# Editing a minibinder for a MarR family regulator

The target is a DNA-binding MarR family transcriptional regulator from Micrococcales.

Target sequence: MNEQTTSPDTSRSSPPVTQAVPRERKADLATNMRMSVLRLSRKLRNEATGEISESQYSVLSALFHLGPMTAGTLAERDHVSRPSMTRTVGSLEERDLVTRRVDEADKRHVVVQITEAGAATVKDIKRRRTAWLDKRLARLTPAERQTLTEAAEIMRKVIEQ

Starting binder sequence: SRREDILASARRVLNEAKANAEYQAKYGEDVGLNFDLARENYERTKRDLERLLREAQEEVEKGDPGAEAAVAEIRDAIRQVEEILRKLAEEEAQ

Predicted starting complex, target first:
């Protein structure tokens, strides 16, 4: 019978997994870090899901930390088209999370400003994401938390290349 | 005119940076001033003004009679952003 896909012999011919492959160990750092960072980012986002999209949060966060900006500046910062940003700002204004006002010096330009409700939304999302992470970090040893502290600093260096 | 467009852009980005600095001075402790983010923001403004300065200098080379005044104004805008950056660095050092 041609179905000698017969597991036993094929399984036995598989090479042992105990072989050392030095280059696989070096590549494992980059792969593992990428996967871990992306998975952690997804978990953090899920902890504050519901009220606003990530594109809406990006706008609110910029206004919260930096202050008023035009939609043009926001579009440049977020690497999106001006029409796309206009829609995002409009949806935020509809929910009273931002206001728009015409620049008195140049009425062609509309300045976007965060409201108290918008600021509260940013604070709430940040608080929930931090609280989720704090709870998980509390299960670690002090040595593990110190390693993560150092790793975060090194990751800043990697990002700033 | 091209010179007028360059100046309008420079004034816009400068005014936005000044509004941001005023906001951060008033609310920075409440929102948790992020020095890295703020520094990146003002350095971006400075780079935009430096580009506009080069564009205004090109208009001087073309003989636009108002372009020298535009160059002077943009240099002053750059100096104002540099002062914002200096104050930010002083606050970070505290």
């Amino acid at each position: 019978m041609n179905e000698q896909t017969t597991s036993p012999d094929t399984s036995r011919s598989s090479p042992p997994v105990t072989q050392a492959v030095p280059r696989e160990r070096k590549a494992d750092l980059a792969t593992n870090m990428r996967m871990s960072v992306l998975r952690l980012s997804r978990k953090l986002r899920n902890e504050a899901t519901g009220e606003i999209s990530e594109s809406q949060y990006s706008v609110l966060s910029a206004l919260f930390h930096l202050g008023p900006m035009t939609a043009g500046t926001l579009a440049e910062r977020d690497h999106v088209s001006r029409p796309s940003m206009t829609r995002t700002v409009g949806s935020l204004e509809e929910r009273d999370l931002v206001t728009r006002r015409v620049d008195e010096a140049d009425k062609r330009h509309v300045v976007v400003q965060i409201t108290e409700a918008g600021a509260a939304t940013v604070k709430d999302i940040k608080r929930r994401r931090t609280a989720w992470l704090d709870k998980r970090l509390a299960r670690l040893t002090p040595a593990e938390r110190q390693t993560l502290t150092e790793a975060a600093e090194i990751m800043r260096k990697v990002i700033e290349q | 005119s091209r010179r007028e467009d360059i100046l309008a852009s420079a004034r816009r980005v400068l005014n936005e940076a000044k509004a941001n600095a005023e906001y951060q001075a008033k609310y920075g402790e409440d929102v948790g001033l992020n020095f890295d983010l703020a520094r990146e923001n003002y350095e971006r403004t400075k780079r935009d003004l430096e580009r506009l300065l080069r564009e205004a200098q090109e208009e001087v080379e073309k003989g636009d009679p108002g372009a020298e005044a535009a160059v002077a104004e943009i240099r002053d805008a750059i100096r104002q952003v540099e002062e914002i950056l200096r104050k930010l660095a002083e606050e970070e050092a505290q």

All structures and binding effects here are computed predictions, so experiments might show something different.

## The surface around target Phe64 and Leu66

Round 1 puts aspartate in place of the binder's Val31 and proline in place of its Leu37. The modelled interaction gets much weaker. Val31 rests against target Phe64, and Leu37 against target His65 and Leu66, but the variant has no reliable bound position. A carboxylate probably suits this greasy patch poorly, and proline may distort the binder's second helix.

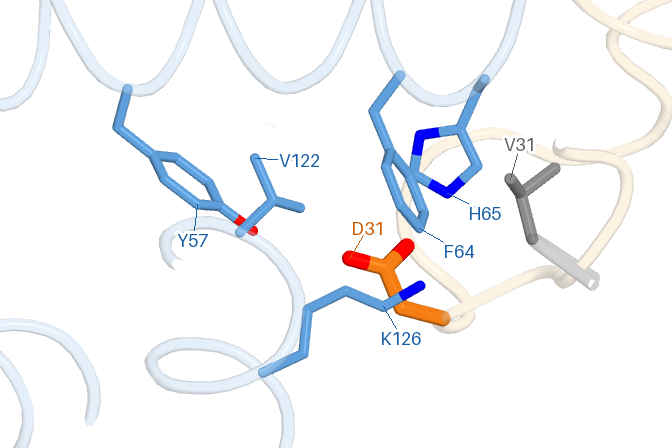
Aspartate in place of Val31, overlaid on the earlier pose near target Phe64 and His65, with the old side chain gray, the new one orange and target residues blue. The close-ups each come from a single predicted structure, whose polar contacts are dashed; the text counts only contacts that most of the models share.

In round 2, valine in place of binder Tyr23 and asparagine in place of Gln24 are predicted to destabilize the complex severely. Both original residues hydrogen-bond to the target backbone, and the tyrosine lies across target Phe64, Leu66, Gly67 and Pro68. Shorter side chains may not reach, though the new geometry is uncertain.

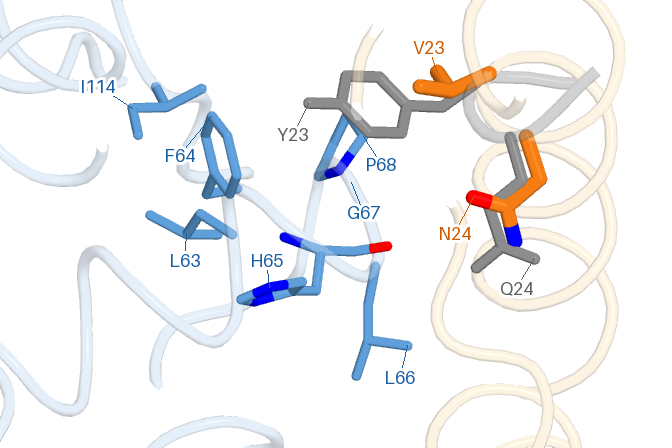
Valine in place of Tyr23 and asparagine in place of Gln24, overlaid on the earlier pose beside target Phe64, Leu66 and Pro68.

## The stretch from target Leu66 to Thr73

Round 3 gives the binder tryptophan in place of Glu16 and histidine in place of Leu37, greatly weakening the modelled interaction. Glu16 hydrogen-bonds to target Thr73 and the backbone of target Thr70. Tryptophan cannot accept hydrogen bonds as glutamate does, which may help explain why no convincing pose emerges.

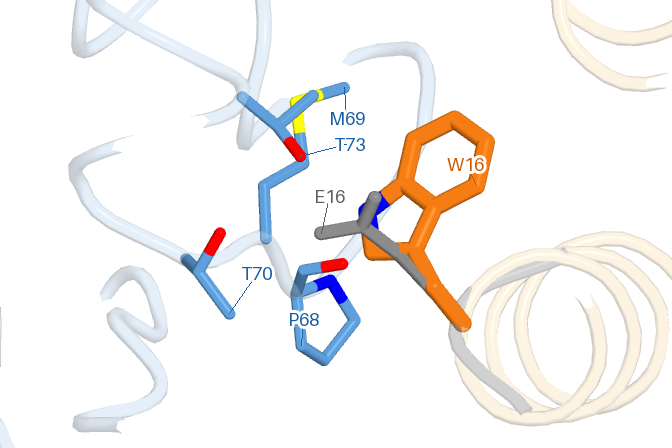
Tryptophan in place of Glu16, superimposed on the earlier pose near target Met69, Thr70 and Thr73.

Arginine in place of both binder Glu16 and Gln24, in round 4, is predicted to destabilize the complex sharply. The docking is unreliable, but swapping an acceptor for a positively charged donor plausibly breaks the bond to target Thr70. Gln24's bond to the backbone of target Leu66 is also at risk.

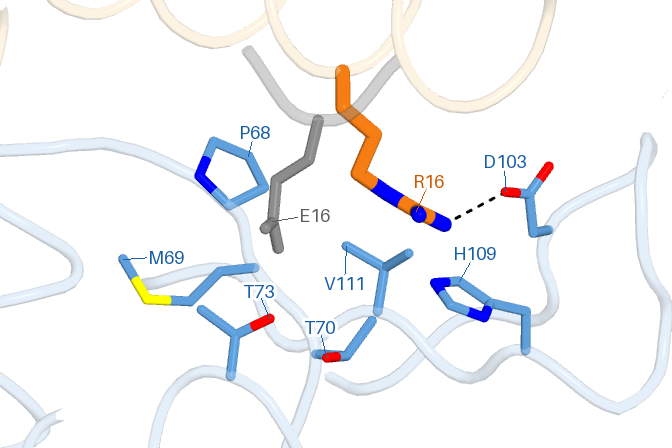
Arginine in place of Glu16, with target Thr70, Thr73 and His109.

With isoleucine in place of binder Glu16 and lysine in place of Leu37, round 5 makes the modelled interaction far weaker. There is no trustworthy pose to inspect. Isoleucine's side chain cannot hydrogen-bond to the target threonines, however, and lysine would bring a charge to target Leu66.

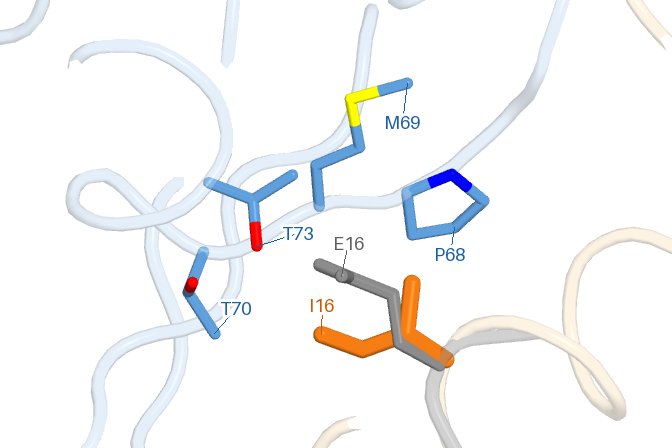
Isoleucine in place of Glu16, overlaid on the earlier pose by target Met69, Thr70 and Thr73.

Round 6 tries aspartate in place of binder Glu16, valine in place of Ala38 and histidine in place of Arg44. A large destabilization is predicted, and the binder's placement becomes doubtful. Ala38 only grazes target Leu66, as Arg44 does target Glu76 and Arg77. Aspartate may be too short for Glu16's hydrogen bonds, although the edits cannot be separated.

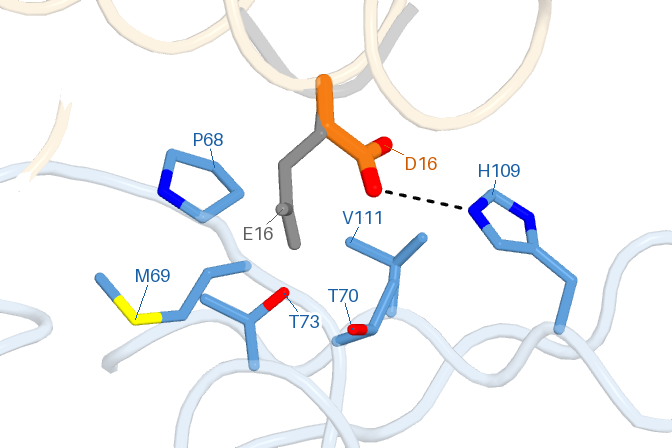
Aspartate in place of Glu16, near target Met69, Thr70 and Thr73.

In round 7, the binder takes phenylalanine in place of Asn20 and threonine in place of Tyr23. The modelled interaction weakens drastically, leaving no dependable pose. Phenylalanine cannot reproduce Asn20's hydrogen bonds to the backbone of target Leu66 and Pro68, and threonine probably covers much less of the neighboring surface than tyrosine.

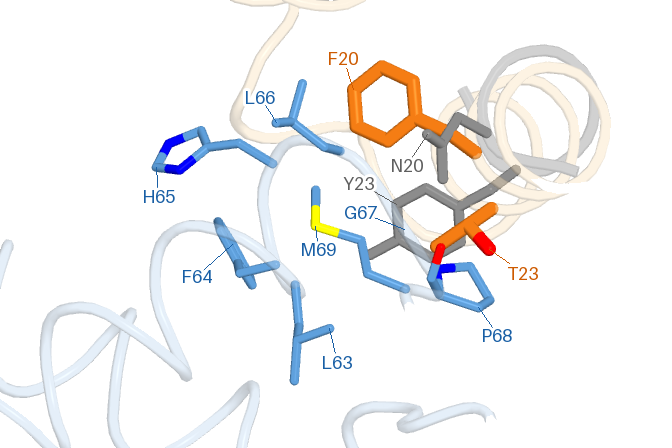
Phenylalanine in place of Asn20 and threonine in place of Tyr23, superimposed on the earlier pose with target Phe64, Leu66 and Pro68.

## Target Phe64 and its neighbors

Round 8 puts arginine in place of binder Val31 and alanine in place of Arg79. Together they are predicted to stabilize the complex greatly. Arg31 keeps the contact with target Phe64 and adds a salt bridge to target Glu116, though binder Arg12 loses its bridge to target Asp106. Binder position 79 has no steady target contact before or after, so Arg31 is the likelier contributor. Both edits enter the baseline.

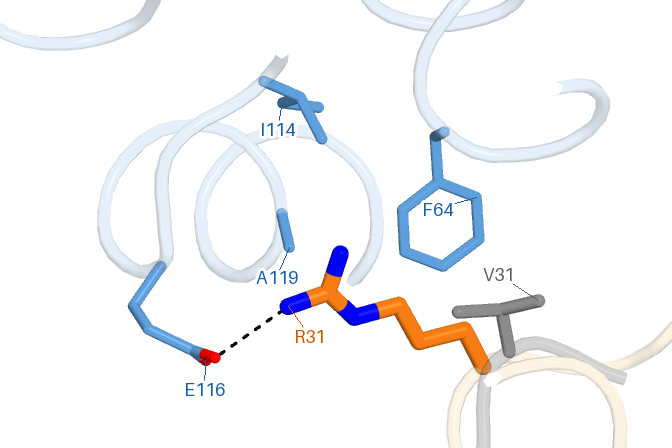
Arginine in place of Val31, with target Phe64, Ile114 and Glu116.

Round 9 brings leucine in place of binder Gln24, asparagine in place of Tyr27 and isoleucine in place of Arg31. The modelled interaction gets stronger. Ile31 gives up the salt bridge but nestles against target Phe64 and His65. Leu24 loses glutamine's backbone hydrogen bond and merely brushes target His65 and Leu66, while position 27 still makes no lasting contact. Better nonpolar packing may outweigh the lost polar bonds, and all three edits join the baseline.

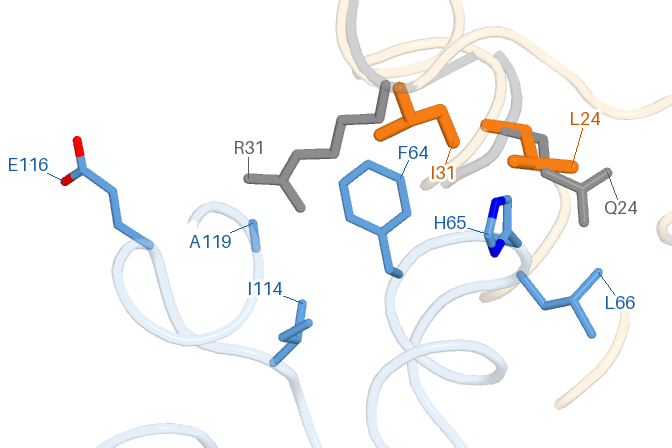
Isoleucine in place of Arg31 and leucine in place of Gln24, beside target Phe64, His65 and Leu66.

Leucine in place of both binder Ala8 and Asp30, plus proline in place of Leu37, makes the modelled interaction much weaker in round 10. Asp30's salt bridge to target Lys123 disappears, and Pro37 hardly reaches target Leu66. Binder Asp36 also loses its bridge to target Arg156, perhaps because proline disturbs their stretch of the interface. Binder Arg12 regains its bridge to target Asp106, and Leu8 has no steady contact.

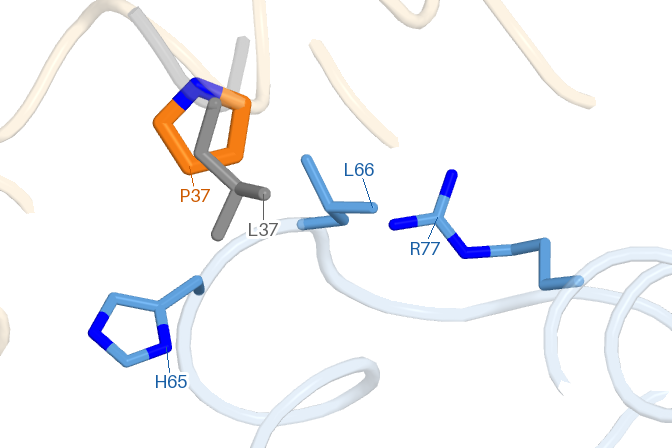
Proline in place of Leu37, with target His65, Leu66 and Arg77.

## The target's Gly67 loop and the charges near Arg156

Round 11 combines tryptophan in place of binder Asn20, phenylalanine in place of Tyr23 and arginine in place of Leu24. These are predicted to destabilize the complex heavily. No clear bound arrangement emerges, possibly because the aromatic replacements lack the amide and hydroxyl that bond to the target backbone.

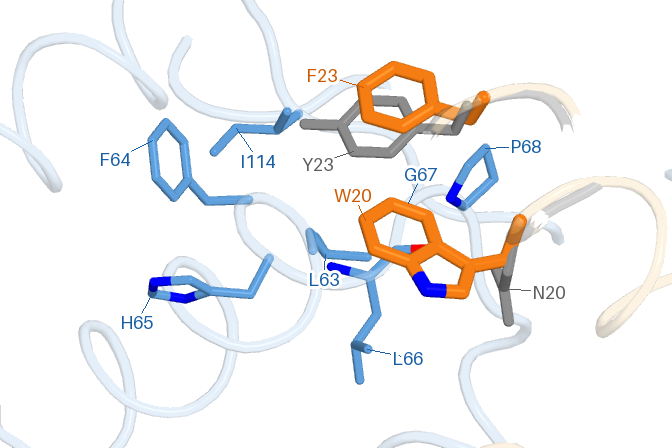
Phenylalanine in place of Tyr23 and tryptophan in place of Asn20, overlaid on the earlier pose near target Phe64, Leu66 and Pro68.

Round 12 pairs tryptophan in place of binder Asn20 with glutamate in place of Asp36, and the modelled interaction gets far weaker. Trp20 spreads over the target loop and keeps the backbone bond to Pro68, but loses the one to Leu66. Glu36 fails to keep the salt bridge to target Arg156. A new hydrogen bond from binder Asn41 to target Arg77 apparently cannot compensate.

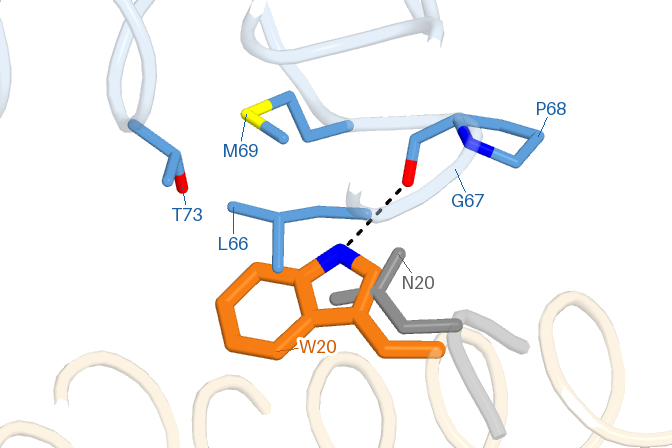
Tryptophan in place of Asn20, among target Leu66, Pro68, Met69 and Thr73.

For round 13, glutamine in place of binder Glu16 and glutamate in place of Leu37 bring a large predicted destabilization. The pose is too uncertain to read. The target's Thr70 and Thr73 may prefer a charged acceptor, its Leu66 may tolerate a charged neighbor poorly, or both.

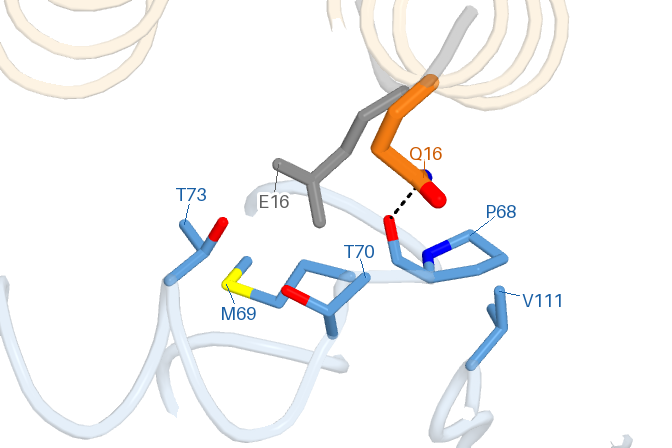
Glutamine in place of Glu16, beside target Met69, Thr70 and Thr73.

Round 14 uses methionine in place of binder Arg12, glutamate in place of Asp36 and threonine in place of Arg39. The modelled interaction weakens greatly, with no credible docking. In the baseline, Arg12 hydrogen-bonds to target Thr70 and Thr73, while Asp36 and Arg39 pair with target Arg156 and Glu160, respectively. Any of these polar links could be the costly one to disturb.

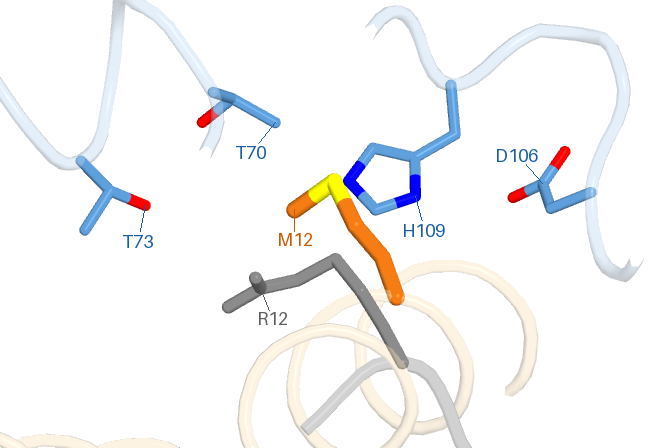
Methionine in place of Arg12, with target Thr70, Thr73 and His109.

Isoleucine in place of binder Glu16 and threonine in place of Leu37, in round 15, are predicted to destabilize the complex strongly. Ile16 touches target Thr70 and Val111 without hydrogen bonding, and Thr37 keeps target Leu66 but loses His65. The binder shifts and picks up other contacts, but its Asn20 and Tyr23 stop packing against target Leu66 and its Asp36 bridge breaks. The original pair may help hold it in position.

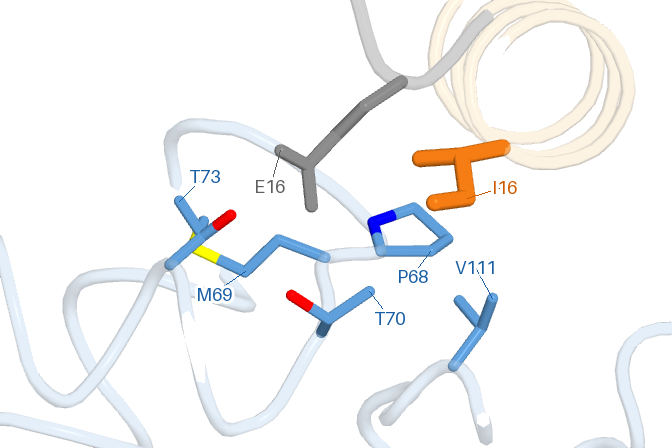
Isoleucine in place of Glu16, near target Thr70, Thr73 and Val111.

Round 16 sets phenylalanine in place of binder Tyr23 and glutamate in place of Asp36. The modelled interaction becomes much weaker. Phe23 preserves the ring contacts but loses the hydrogen bond to the backbone of target Phe64. Glu36 touches target Arg156 without a salt bridge, and binder Asp30 loses its bridge to target Lys123. Even conservative edits seem able to upset this polar geometry.

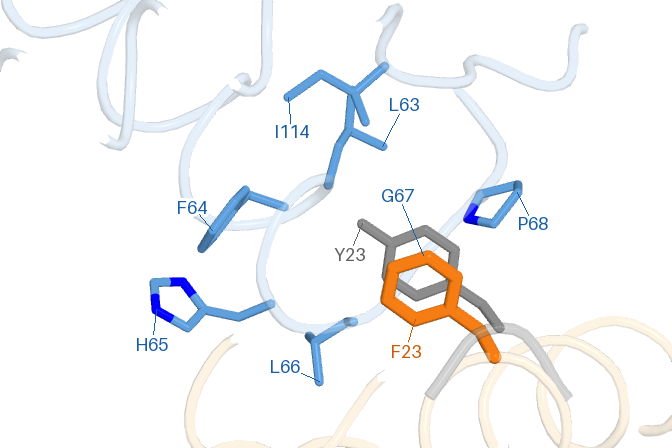
Phenylalanine in place of Tyr23, with target Phe64, Leu66, Gly67 and Pro68.

In round 17, the binder has glutamate in place of Asp5, glutamine in place of Asn20 and threonine in place of Ile31. The modelled interaction is essentially unchanged, so the baseline stays. Gln20 loses the backbone bond to target Leu66 but keeps the one to Pro68, and wider contact with the loop may compensate. Thr31 holds on to target Phe64 but not His65, and position 5 remains without a steady contact.

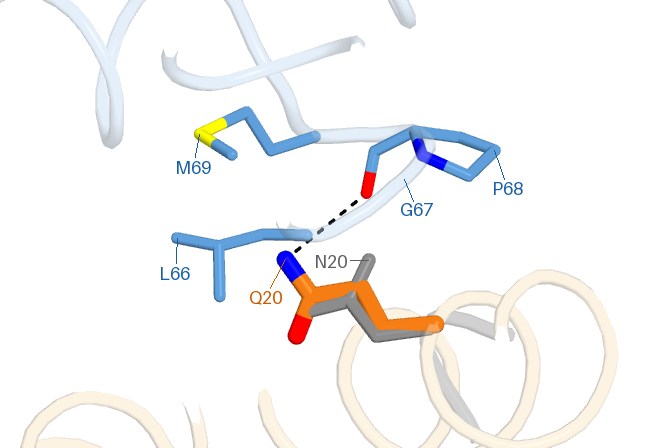
Glutamine in place of Asn20, beside target Leu66, Gly67 and Pro68.

## The whole interface

The best design is the baseline from round 9, whose modelled interaction is far stronger than the starting binder's. It carries leucine in place of Gln24, asparagine in place of Tyr27, isoleucine in place of Val31 and alanine in place of Arg79.

Final binder sequence: SRREDILASARRVLNEAKANAEYLAKNGEDIGLNFDLARENYERTKRDLERLLREAQEEVEKGDPGAEAAVAEIRDAIAQVEEILRKLAEEEAQ

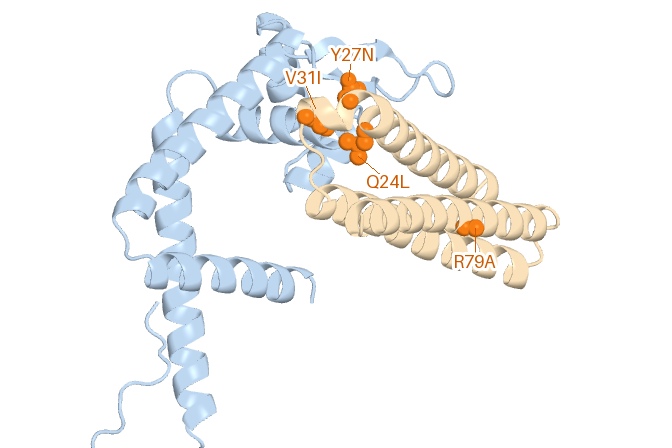
The final complex, with the target pale blue, the binder pale orange and side chains that differ from the start as orange spheres.

The predictions favor a binder whose first helix hydrogen-bonds along the target from Phe64 to Thr73. That means arginine at binder position 12, glutamate at 16, an amide at 20 and tyrosine at 23. They also favor leucine at 37 against target His65 and Leu66, with binder Asp30, Asp36 and Arg39 meeting target Lys123, Arg156 and Glu160, respectively. Binder position 31 is more permissive: valine, arginine, isoleucine and threonine all pack against target Phe64, and isoleucine appears in the best design.

Because every round combines edits, these preferences are inferences. The predictions disfavor designs that replace binder Glu16 or Tyr23, put a large aromatic at 20 or aspartate at 31, lengthen Asp36, or bring proline or a polar side chain to 37.